The target is a bacterial DUF2200 domain-containing protein. The site spans helices and adjoining loops, mixing acidic side chains, nonpolar patches and exposed backbone. All structures and outcomes here come from computation, and none has been measured.

Target sequence: MNVFEMPTSKVLPLLKAKALKKGRTQDEFHAVVSWLTGYGAEDIEAMMDEDVPYGDFFRNAPCLNPNRALITGKVCGVAVESIEDPLMRELRYLDKLVDELAKGRPLEKICRA

Starting antibody Fv: VH: QVQLQESGPGLVKPSETLSLTCTVSGFLVSDHYWHWVRQAPGKGLEWLGVINLEGVTHYNTPFTSRLTISVDTSKNQFSLKLSSVTAADTAVYYCARLLAMVFDHWGQGTLVTVSS VL: EIVLTQSPDFQSVTPKEKVTITCRASQSSGTLLHWYQQKPDQSPKLLIKHTSTLVSGIPSRFSGSGSGTDFTLTINSLEAEDAATYYCQQIYDGQYTFGQGTKLEIK

Folding the sequences together gives this model.
């Protein structure tokens, strides 16, 4: 199954759970997603119940942060800055940021300035 | 009740700067995403740009060099400046709020005419 | 960069008719497409969000459908108050795009 075709309601909750399991708060998860995509907290929670394809969560994001280009490093063994497909790169940016949350990185370091 | 109200000069000379303010009541300007959209007479809607909670802006590509959107939290307002205007910039200008990925509130619109 | 092209540009319609308006995206742009109604001298009003979700307070004669590049707004049993211009709208790659509009007038 193509990750872009998976329902957002099946993917986004797993990312949230990964962060919460490591002691982060819902507000911290919302802040990271909002920083990257421009979705507000209400929108993020609504999308947890939507069957919208996960690719569309990124394609139709309200306000992509230009500082997302500063995100570097590996997630699942792949450096995010090396990803050529633009949509896959947007998706992996979020994976990287949630991984950083789960590893205890301070929010001000996660949300690149 | 939520209200958005555009204000500013209705007439601007060519080559000058068009300047508008949207006054927000019912919400804090710092809590939402604020947009400017315009509509030339007899034409369709054209998105201009957005400013977010952190003051980060995104502009429609043709306007990147001429457009500035800003926020004044002390007055609960956000503003538009469009430089080097021509007759093609004559339009009704709307401010609008984005919530849940849709424009759920719009101002009444204000006509700005670019003429000598 | 997405262009949304609506069809028709203009349609003269009789009350009680079924009306169909289409919106075509220049490339596959996702499923979160929205429809707005604008009556003369008024601000736009949201009708349909996320392709097919009817907004609270909008009459059930309005419906939306579509996917990929092809989207449709349908008005079943048109009423005189539905005379307006209709716009599709989408967010894609950080850009907010409107279709050029479809004007409906009553015969």
């Amino acid at each position: 199954m193509n990750v872009f075709e998976m329902p957002t309601s099946k993917v986004l909750p797993l990312l949230k759970a990964k962060a919460l399991k490591k002691g982060r708060t819902q507000d911290e998860f919302h802040a990271v997603v909002s920083w990257l995509t421009g979705y507000g907290a209400e929108d993020i929670e609504a999308m947890m119940d939507e069957d919208v394809p996960y690719g569309d969560f990124f394609r139709n994001a309200p306000c992509l942060n230009p500082n997302r280009a500063l995100i570097t490093g590996k997630v699942c063994g792949v450096a995010v800055e090396s990803i050529e497909d633009p949509l896959m790169r947007e998706l992996r940016y979020l994976d990287k940021l949630v991984d950083e949350l789960a590893k205890g990185r301070p929010l001000e370091k996660i949300c690149r300035a | 009740q939520v209200q958005l109200q555009e204000s500013g000069p209705g007439l601007v000379k060519p080559s000058e700067t068009l300047s508008l303010t949207c006054t927000v009541s019912g919400f804090l300007v710092s809590d939402h995403y604020w947009h400017w959209v315009r509509q030339a007479p007899g034409k369709g809607l054209e998105w201009l740009g957005v400013i977010n909670l952190e003051g980060v802006t995104h502009y429609n590509t043709p306007f990147t060099s001429r457009l500035t959107i800003s926020v004044d939290t002390s007055k609960n307002q956000f503003s538009l400046k469009l430089s080097s205007v021509t007759a093609a910039d004559t339009a009704v200008y709307y401010c609008a709020r984005l919530l849940a990925m849709v424009f759920d509130h719009w101002g009444q619109g204000t006509l700005v005419t670019v003429s000598s | 960069e997405i262009v949304l092209t609506q069809s028709p540009d203009f349609q003269s319609v009789t009350p009680k008719e079924k009306v169909t308006i289409t919106c075509r995206a220049s490339q596959s742009s996702g499923t979160l497409l929205h429809w707005y109604q604008q009556k003369p001298d008024q601000s736009p009003k949201l009708l349909i969000k996320h392709t097919s979700t009817l907004v609270s307070g909008i009459p059930s004669r309005f419906s939306g459908s579509g996917s990929g590049t092809d989207f449709t707004l349908t008005i079943n049993s048109l009423e005189a108050e539905d005379a307006a211009t209709y716009y599709c709208q989408q967010i894609y790659d950080g850009q907010y795009t409107f279709g050029q509009g479809t004007k409906l007038e009553i015969k």

H: and L: mark heavy- and light-chain residues, numbered sequentially along each chain, and target residues have no prefix. Each trial is compared with the baseline, the best design so far.

Trial 1 combines H:D31R, H:Y33H, H:H58V and L:G94Y. Beforehand, H:D31 has no steady contact, H:Y33 hydrogen-bonds to the G38 backbone and joins H:H58 against C63, and L:G94 grazes A61. Predicted affinity increases sharply, making this the baseline. H:H33 hydrogen-bonds to D43 and rests on P62, H:R31 brushes E42, L:Y94 skims A61 and P62, and H:V58 loses contact. Elsewhere, L:H50 gains a hydrogen bond to E50, while L:T31 and L:Y96 lose bonds. A better match to the acidic E42 and D43 may explain the gain, though no swap is isolated.

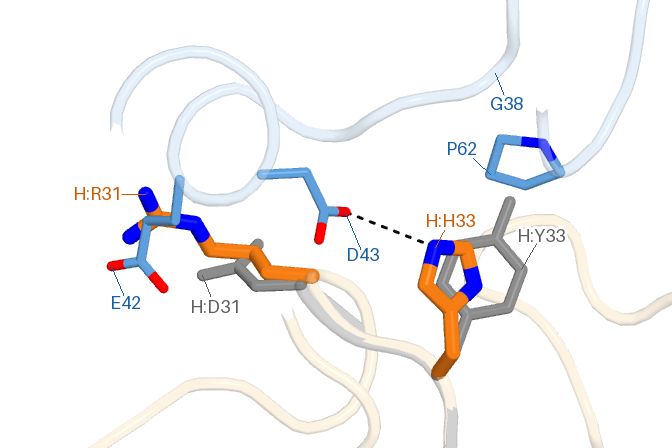
H:Y33H and H:D31R near G38, E42, D43 and P62, with the old binder laid onto the new pose (old side chains gray, new orange, target blue). Only one of the repeated predictions is pictured each time, with dashes for its possible hydrogen bonds; some don't hold up in repeat predictions, and the text doesn't count them.

Trial 2 makes H:R97K, H:L99I, L:L32N and L:Y94P. In CDR-H3, H:R97 forms a salt bridge with E42 and H:L99 lies against E42 and D43. L:L32 covers V52 and P53, and L:Y94 skims A61 and P62. Predicted affinity decreases sharply, and no reliable pose emerges. Disturbed packing in both chains is a possible cause.

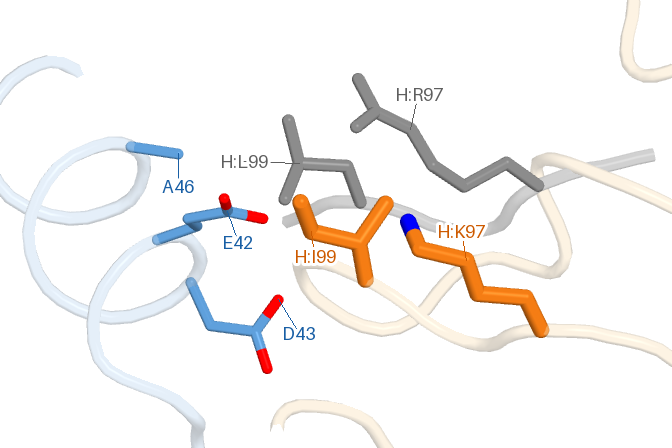
H:L99I and H:R97K beside E42, D43 and A46.

Trial 3 pairs H:L99Y, at the leucine against E42 and D43, with L:G30E, at a CDR-L1 glycine grazing D56 and R59. The result is a large decrease in predicted affinity, with no trustworthy pose. Tyrosine may be too bulky, or glutamate may repel D56.

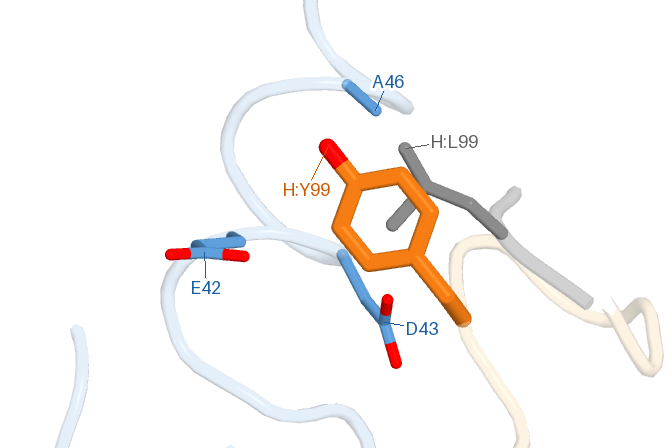
H:L99Y beside E42, D43 and A46.

Trial 4 tests H:H33D alone, replacing the CDR-H1 histidine that bonds to D43 and rests on P62. Predicted affinity decreases steeply. The aspartate sits close to D43, so repulsion probably replaces the hydrogen bond. H:R97 and H:L99 also lose their hold on E42.

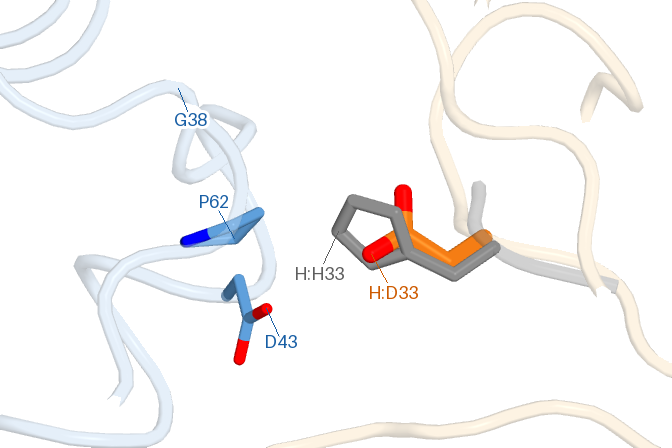
H:H33D with G38, D43 and P62.

Trial 5 brings H:F27M, H:R31T, H:N52S and L:K49I. H:F27 leans on E42, H:R31 brushes it, H:N52 grazes P62 and C63, and the framework residue L:K49 forms a salt bridge with E50. Predicted affinity decreases greatly, leaving the pose uncertain. Removing positive charges from an acidic interface is a plausible cause.

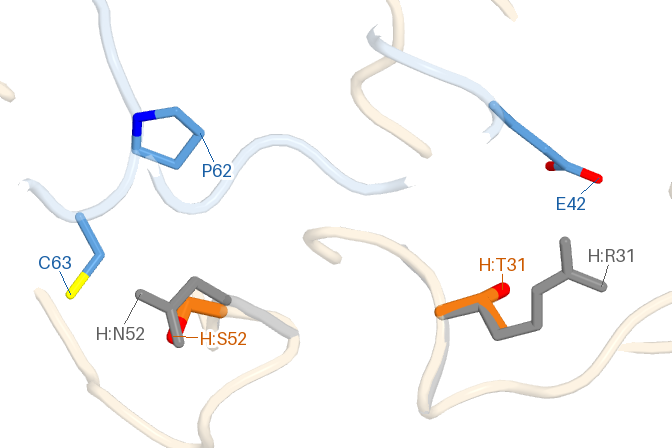
H:N52S and H:R31T laid onto the baseline pose near E42, P62 and C63.

Trial 6 combines H:F27Y, L:L32W, L:K49N and L:Y94W. The old residues respectively lean on E42, cover V52 and P53, pair with E50, and skim A61 and P62. Predicted affinity decreases. L:W94 bonds to the R59 backbone and lies against R59, A61 and L64, and L:W32 keeps the leucine's partners. However, H:Y27 only grazes E42 and L:N49 loses E50, which may outweigh the added contacts.

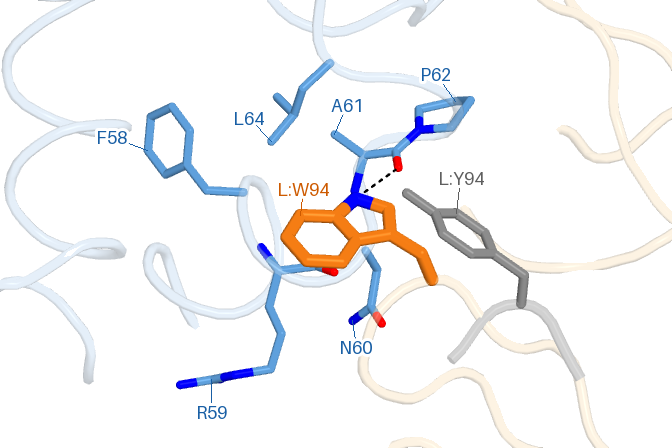
L:Y94W among R59, A61, P62 and L64.

Trial 7 makes H:A100I and L:H50V. H:A100 touches M47 and bonds through its backbone to D43, while L:H50, in CDR-L2, bonds to E50 and rests on V52. Predicted affinity decreases sharply, and the binder cannot be placed reliably. Isoleucine may crowd a tight spot, and valine cannot supply histidine's side-chain hydrogen bond.

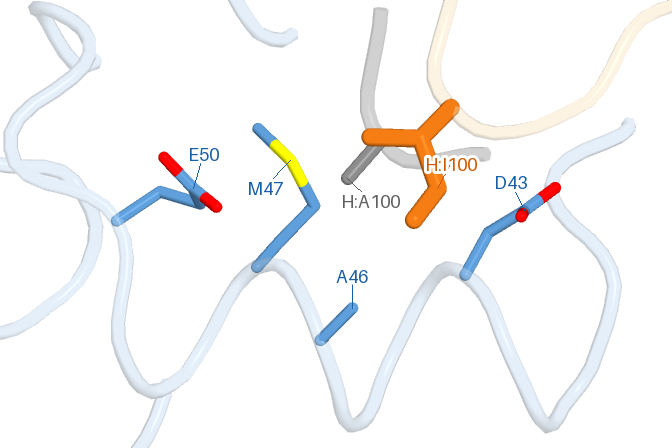
H:A100I with D43, A46, M47 and E50.

Trial 8 isolates L:K49N, at the lysine paired with E50. A large decrease in predicted affinity follows, with no dependable pose, suggesting that the salt bridge matters. Trial 6 contains the same swap with a milder loss, so its other swaps may partly compensate.

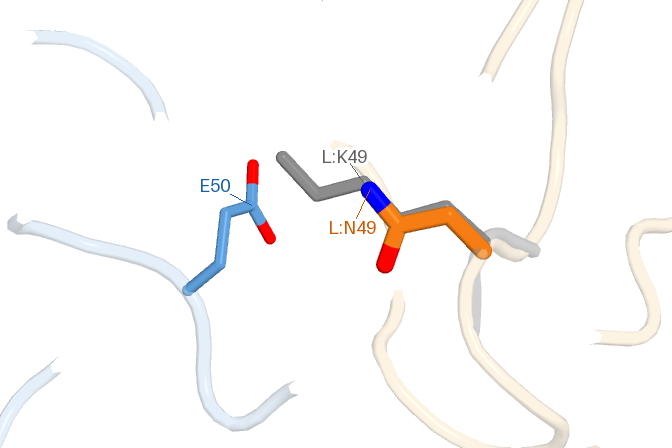
L:K49N laid onto the baseline pose beside E50.

Trial 9 tries H:R97K, L:G30F, L:L32I and L:Y94F. H:R97 pairs with E42, L:G30 grazes D56 and R59, L:L32 covers V52 and P53, and L:Y94 skims A61 and P62. Here predicted affinity decreases. L:F30 settles against D56 and R59, L:I32 against V52 and D56, and L:F94 against N60 and A61. H:K97 has no steady partner, and the new packing perhaps fails to repay that loss.

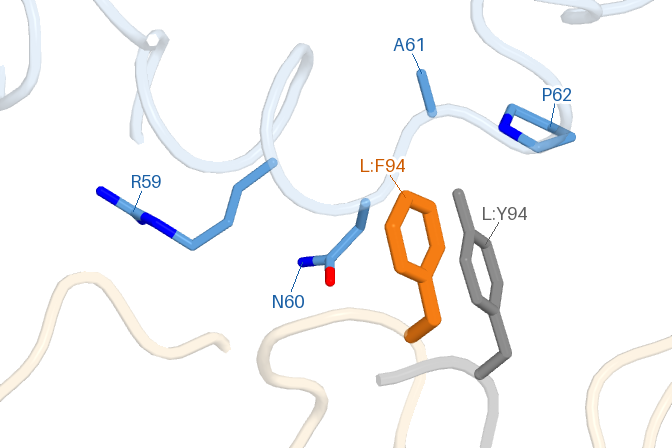
L:Y94F near R59, N60, A61 and P62.

Trial 10 applies L:K49T to the lysine that bridges to E50. Predicted affinity decreases steeply, and the pose is unresolved. Like asparagine and isoleucine, threonine presumably lacks the reach and charge this contact needs.

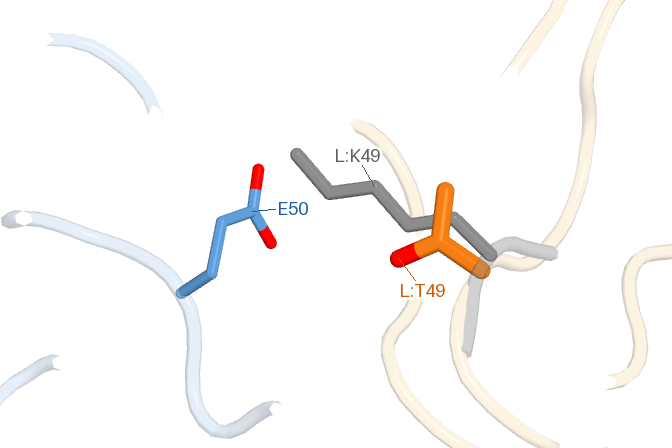
L:K49T laid onto the baseline pose beside E50.

Trial 11 pairs H:L53I with L:S29Y. H:L53, in CDR-H2, grazes G38 and G40, and L:S29 has no steady contact. Predicted affinity increases greatly, and both swaps enter the baseline. L:Y29 lies against R59 and bonds to its backbone, while H:I53 only brushes G38, Y39 and G40. L:T31 gains hydrogen bonds to D56 and L:Y94 settles on P62, although the H:R97 salt bridge and the L:H50 bond to E50 disappear. Tyrosine's longer reach is a plausible explanation, but the swaps are not tested separately.

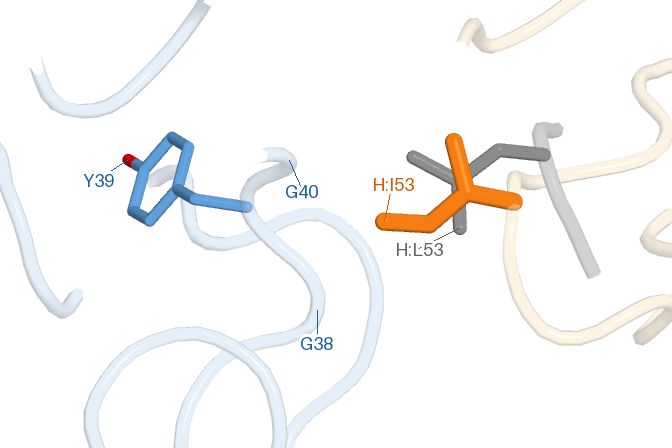
H:L53I beside G38, Y39 and G40.

Trial 12 makes H:R31D, H:I53L, H:M101I and L:G30D. In this baseline H:R31 forms a salt bridge with E42, H:I53 brushes G38 through G40, H:M101 rests on M47 and N60, and L:G30 grazes D56 and R59. Predicted affinity decreases sharply. H:D31 loses E42, though H:R97 regains it. H:L53 changes little, and H:I101 trades M47 for Y39. L:D30 sits near D56, and L:T31 loses its backbone bond there. Charge mismatch probably contributes.

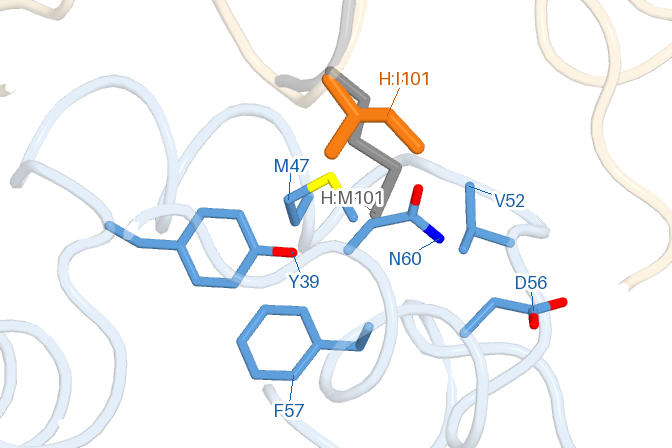
H:M101I among Y39, M47, V52 and N60.

Trial 13 tests H:V58F, at a CDR-H2 valine with no steady contact. Predicted affinity increases, and the swap joins the baseline. The ring rests against C63, apparently spanning a gap that valine cannot, as the starting histidine's ring also does.

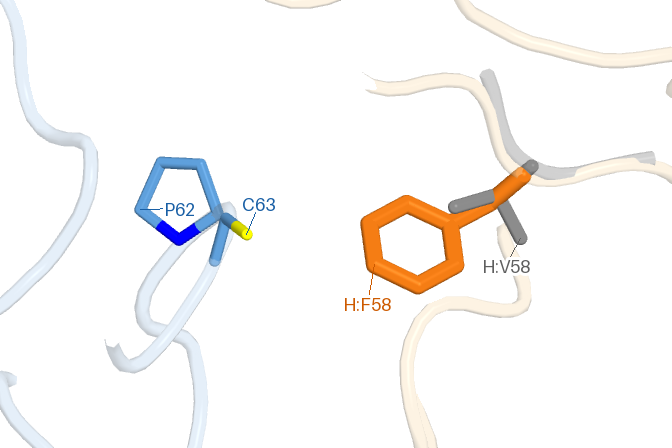
H:V58F beside P62 and C63.

Trial 14 combines H:H32N, H:I53S, L:H50F and L:Y94I. H:H32 leans on E42, H:I53 brushes G38 through G40, and L:H50 rests on V52. L:Y94 now covers P62 and C63 and bonds to the L64 backbone. There is a large decrease in predicted affinity. H:N32 bonds to E42, H:S53 stays peripheral, L:F50 meets E50 and V52, and L:I94 shifts to N60. Lost contacts may explain the drop, since L:I94 leaves the P62 loop, H:F58 leaves C63, H:L99 leaves E42 and H:A100 leaves M47.

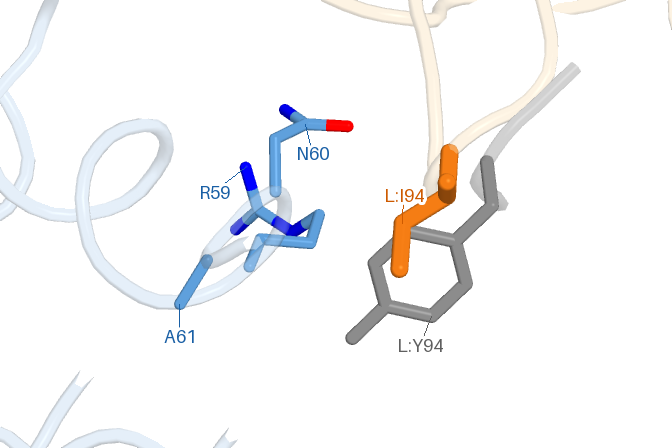
L:Y94I near R59, N60 and A61, with the old binder laid onto the new pose.

Trial 15 pairs H:N52R, at an asparagine now bonded to the P62 backbone, with L:L32I, at a leucine covering V52 and D56. Predicted affinity decreases. H:R52 lies against C63 without that bond, and L:I32 keeps only D56. H:H33 loses P62 and H:V56 loses C63, suggesting that arginine crowds its neighbors, though either swap could be responsible.

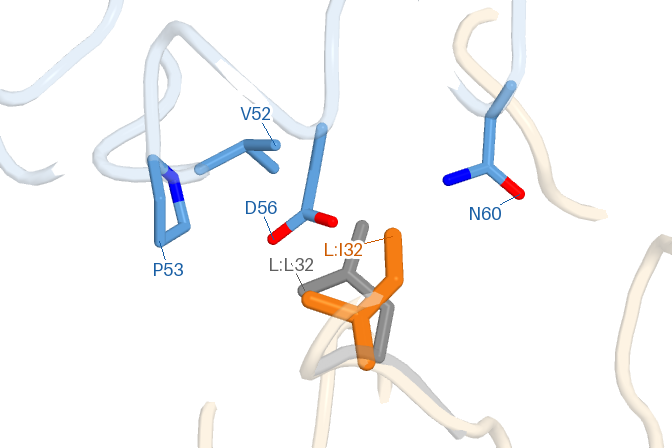
L:L32I with V52, P53, D56 and N60.

Trial 16 makes L:K49N and L:Y94W, replacing the partner of E50 and the CDR-L3 tyrosine that meets P62, C63 and L64. Predicted affinity decreases greatly, with no reliable pose. The missing salt bridge could suffice, as in trial 8, so the tryptophan's effect remains unclear.

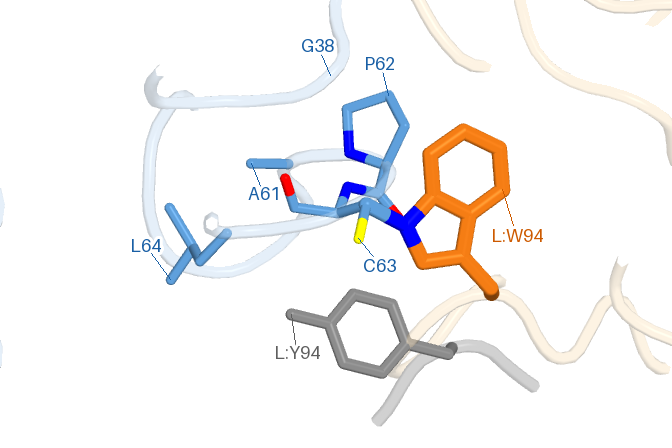
L:Y94W near A61, P62, C63 and L64.

Trial 17 tests H:L99D, at the leucine against E42 and D43. Predicted affinity decreases sharply, and no convincing pose forms. An aspartate facing those two acids is likely to be repelled.

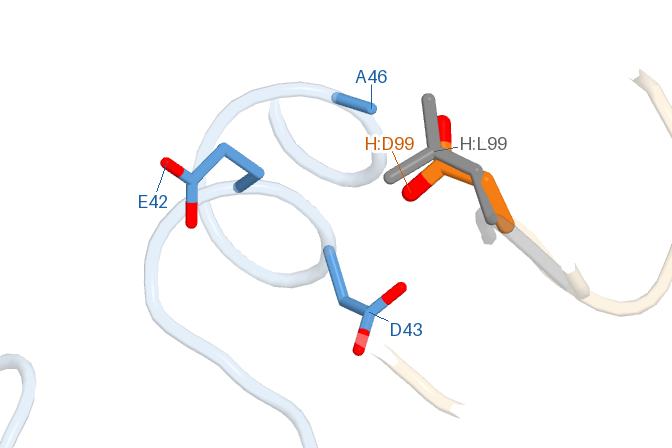
H:L99D laid onto the baseline pose near E42, D43 and A46.

The best design is the trial 13 variant, with predicted affinity far above the start. It carries H:D31R, H:Y33H, H:L53I, H:H58F, L:S29Y and L:G94Y, and its interface is modelled with confidence.

Final sequence: VH: QVQLQESGPGLVKPSETLSLTCTVSGFLVSRHHWHWVRQAPGKGLEWLGVINIEGVTFYNTPFTSRLTISVDTSKNQFSLKLSSVTAADTAVYYCARLLAMVFDHWGQGTLVTVSS VL: EIVLTQSPDFQSVTPKEKVTITCRASQSYGTLLHWYQQKPDQSPKLLIKHTSTLVSGIPSRFSGSGSGTDFTLTINSLEAEDAATYYCQQIYDYQYTFGQGTKLEIK

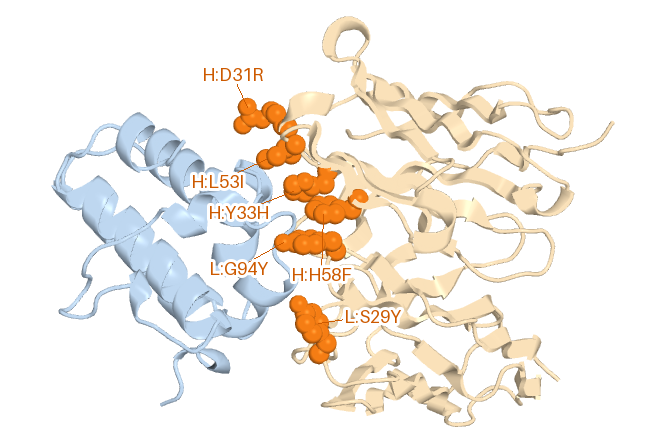
The final complex, with the target pale blue, the binder pale orange and side chains that differ from the start as orange spheres.

The predictions favor positive or hydrogen-bonding partners for this target's acids: L:K49 at E50, H:H33 at D43, H:R31 at E42 and L:T31 at D56. Single swaps support the first two directly. In CDR-H3 they favor nonpolar side chains, with H:L99 against E42 and D43, a small H:A100 by M47, and H:M101 across M47, V52 and N60.

From R59 to L64, the predictions favor aromatic residues that reach the surface: H:F58 on C63, and L:Y29 and L:Y94, which also bond to the target backbone. Only the phenylalanine's benefit is isolated. The favored design also keeps H:N52 bonded to the P62 backbone and L:L32 over V52.

They argue against acids at H:33 and H:99, and less certainly at H:31 and L:30. They also disfavor short neutral replacements for L:K49, even when bulky side chains add packing elsewhere.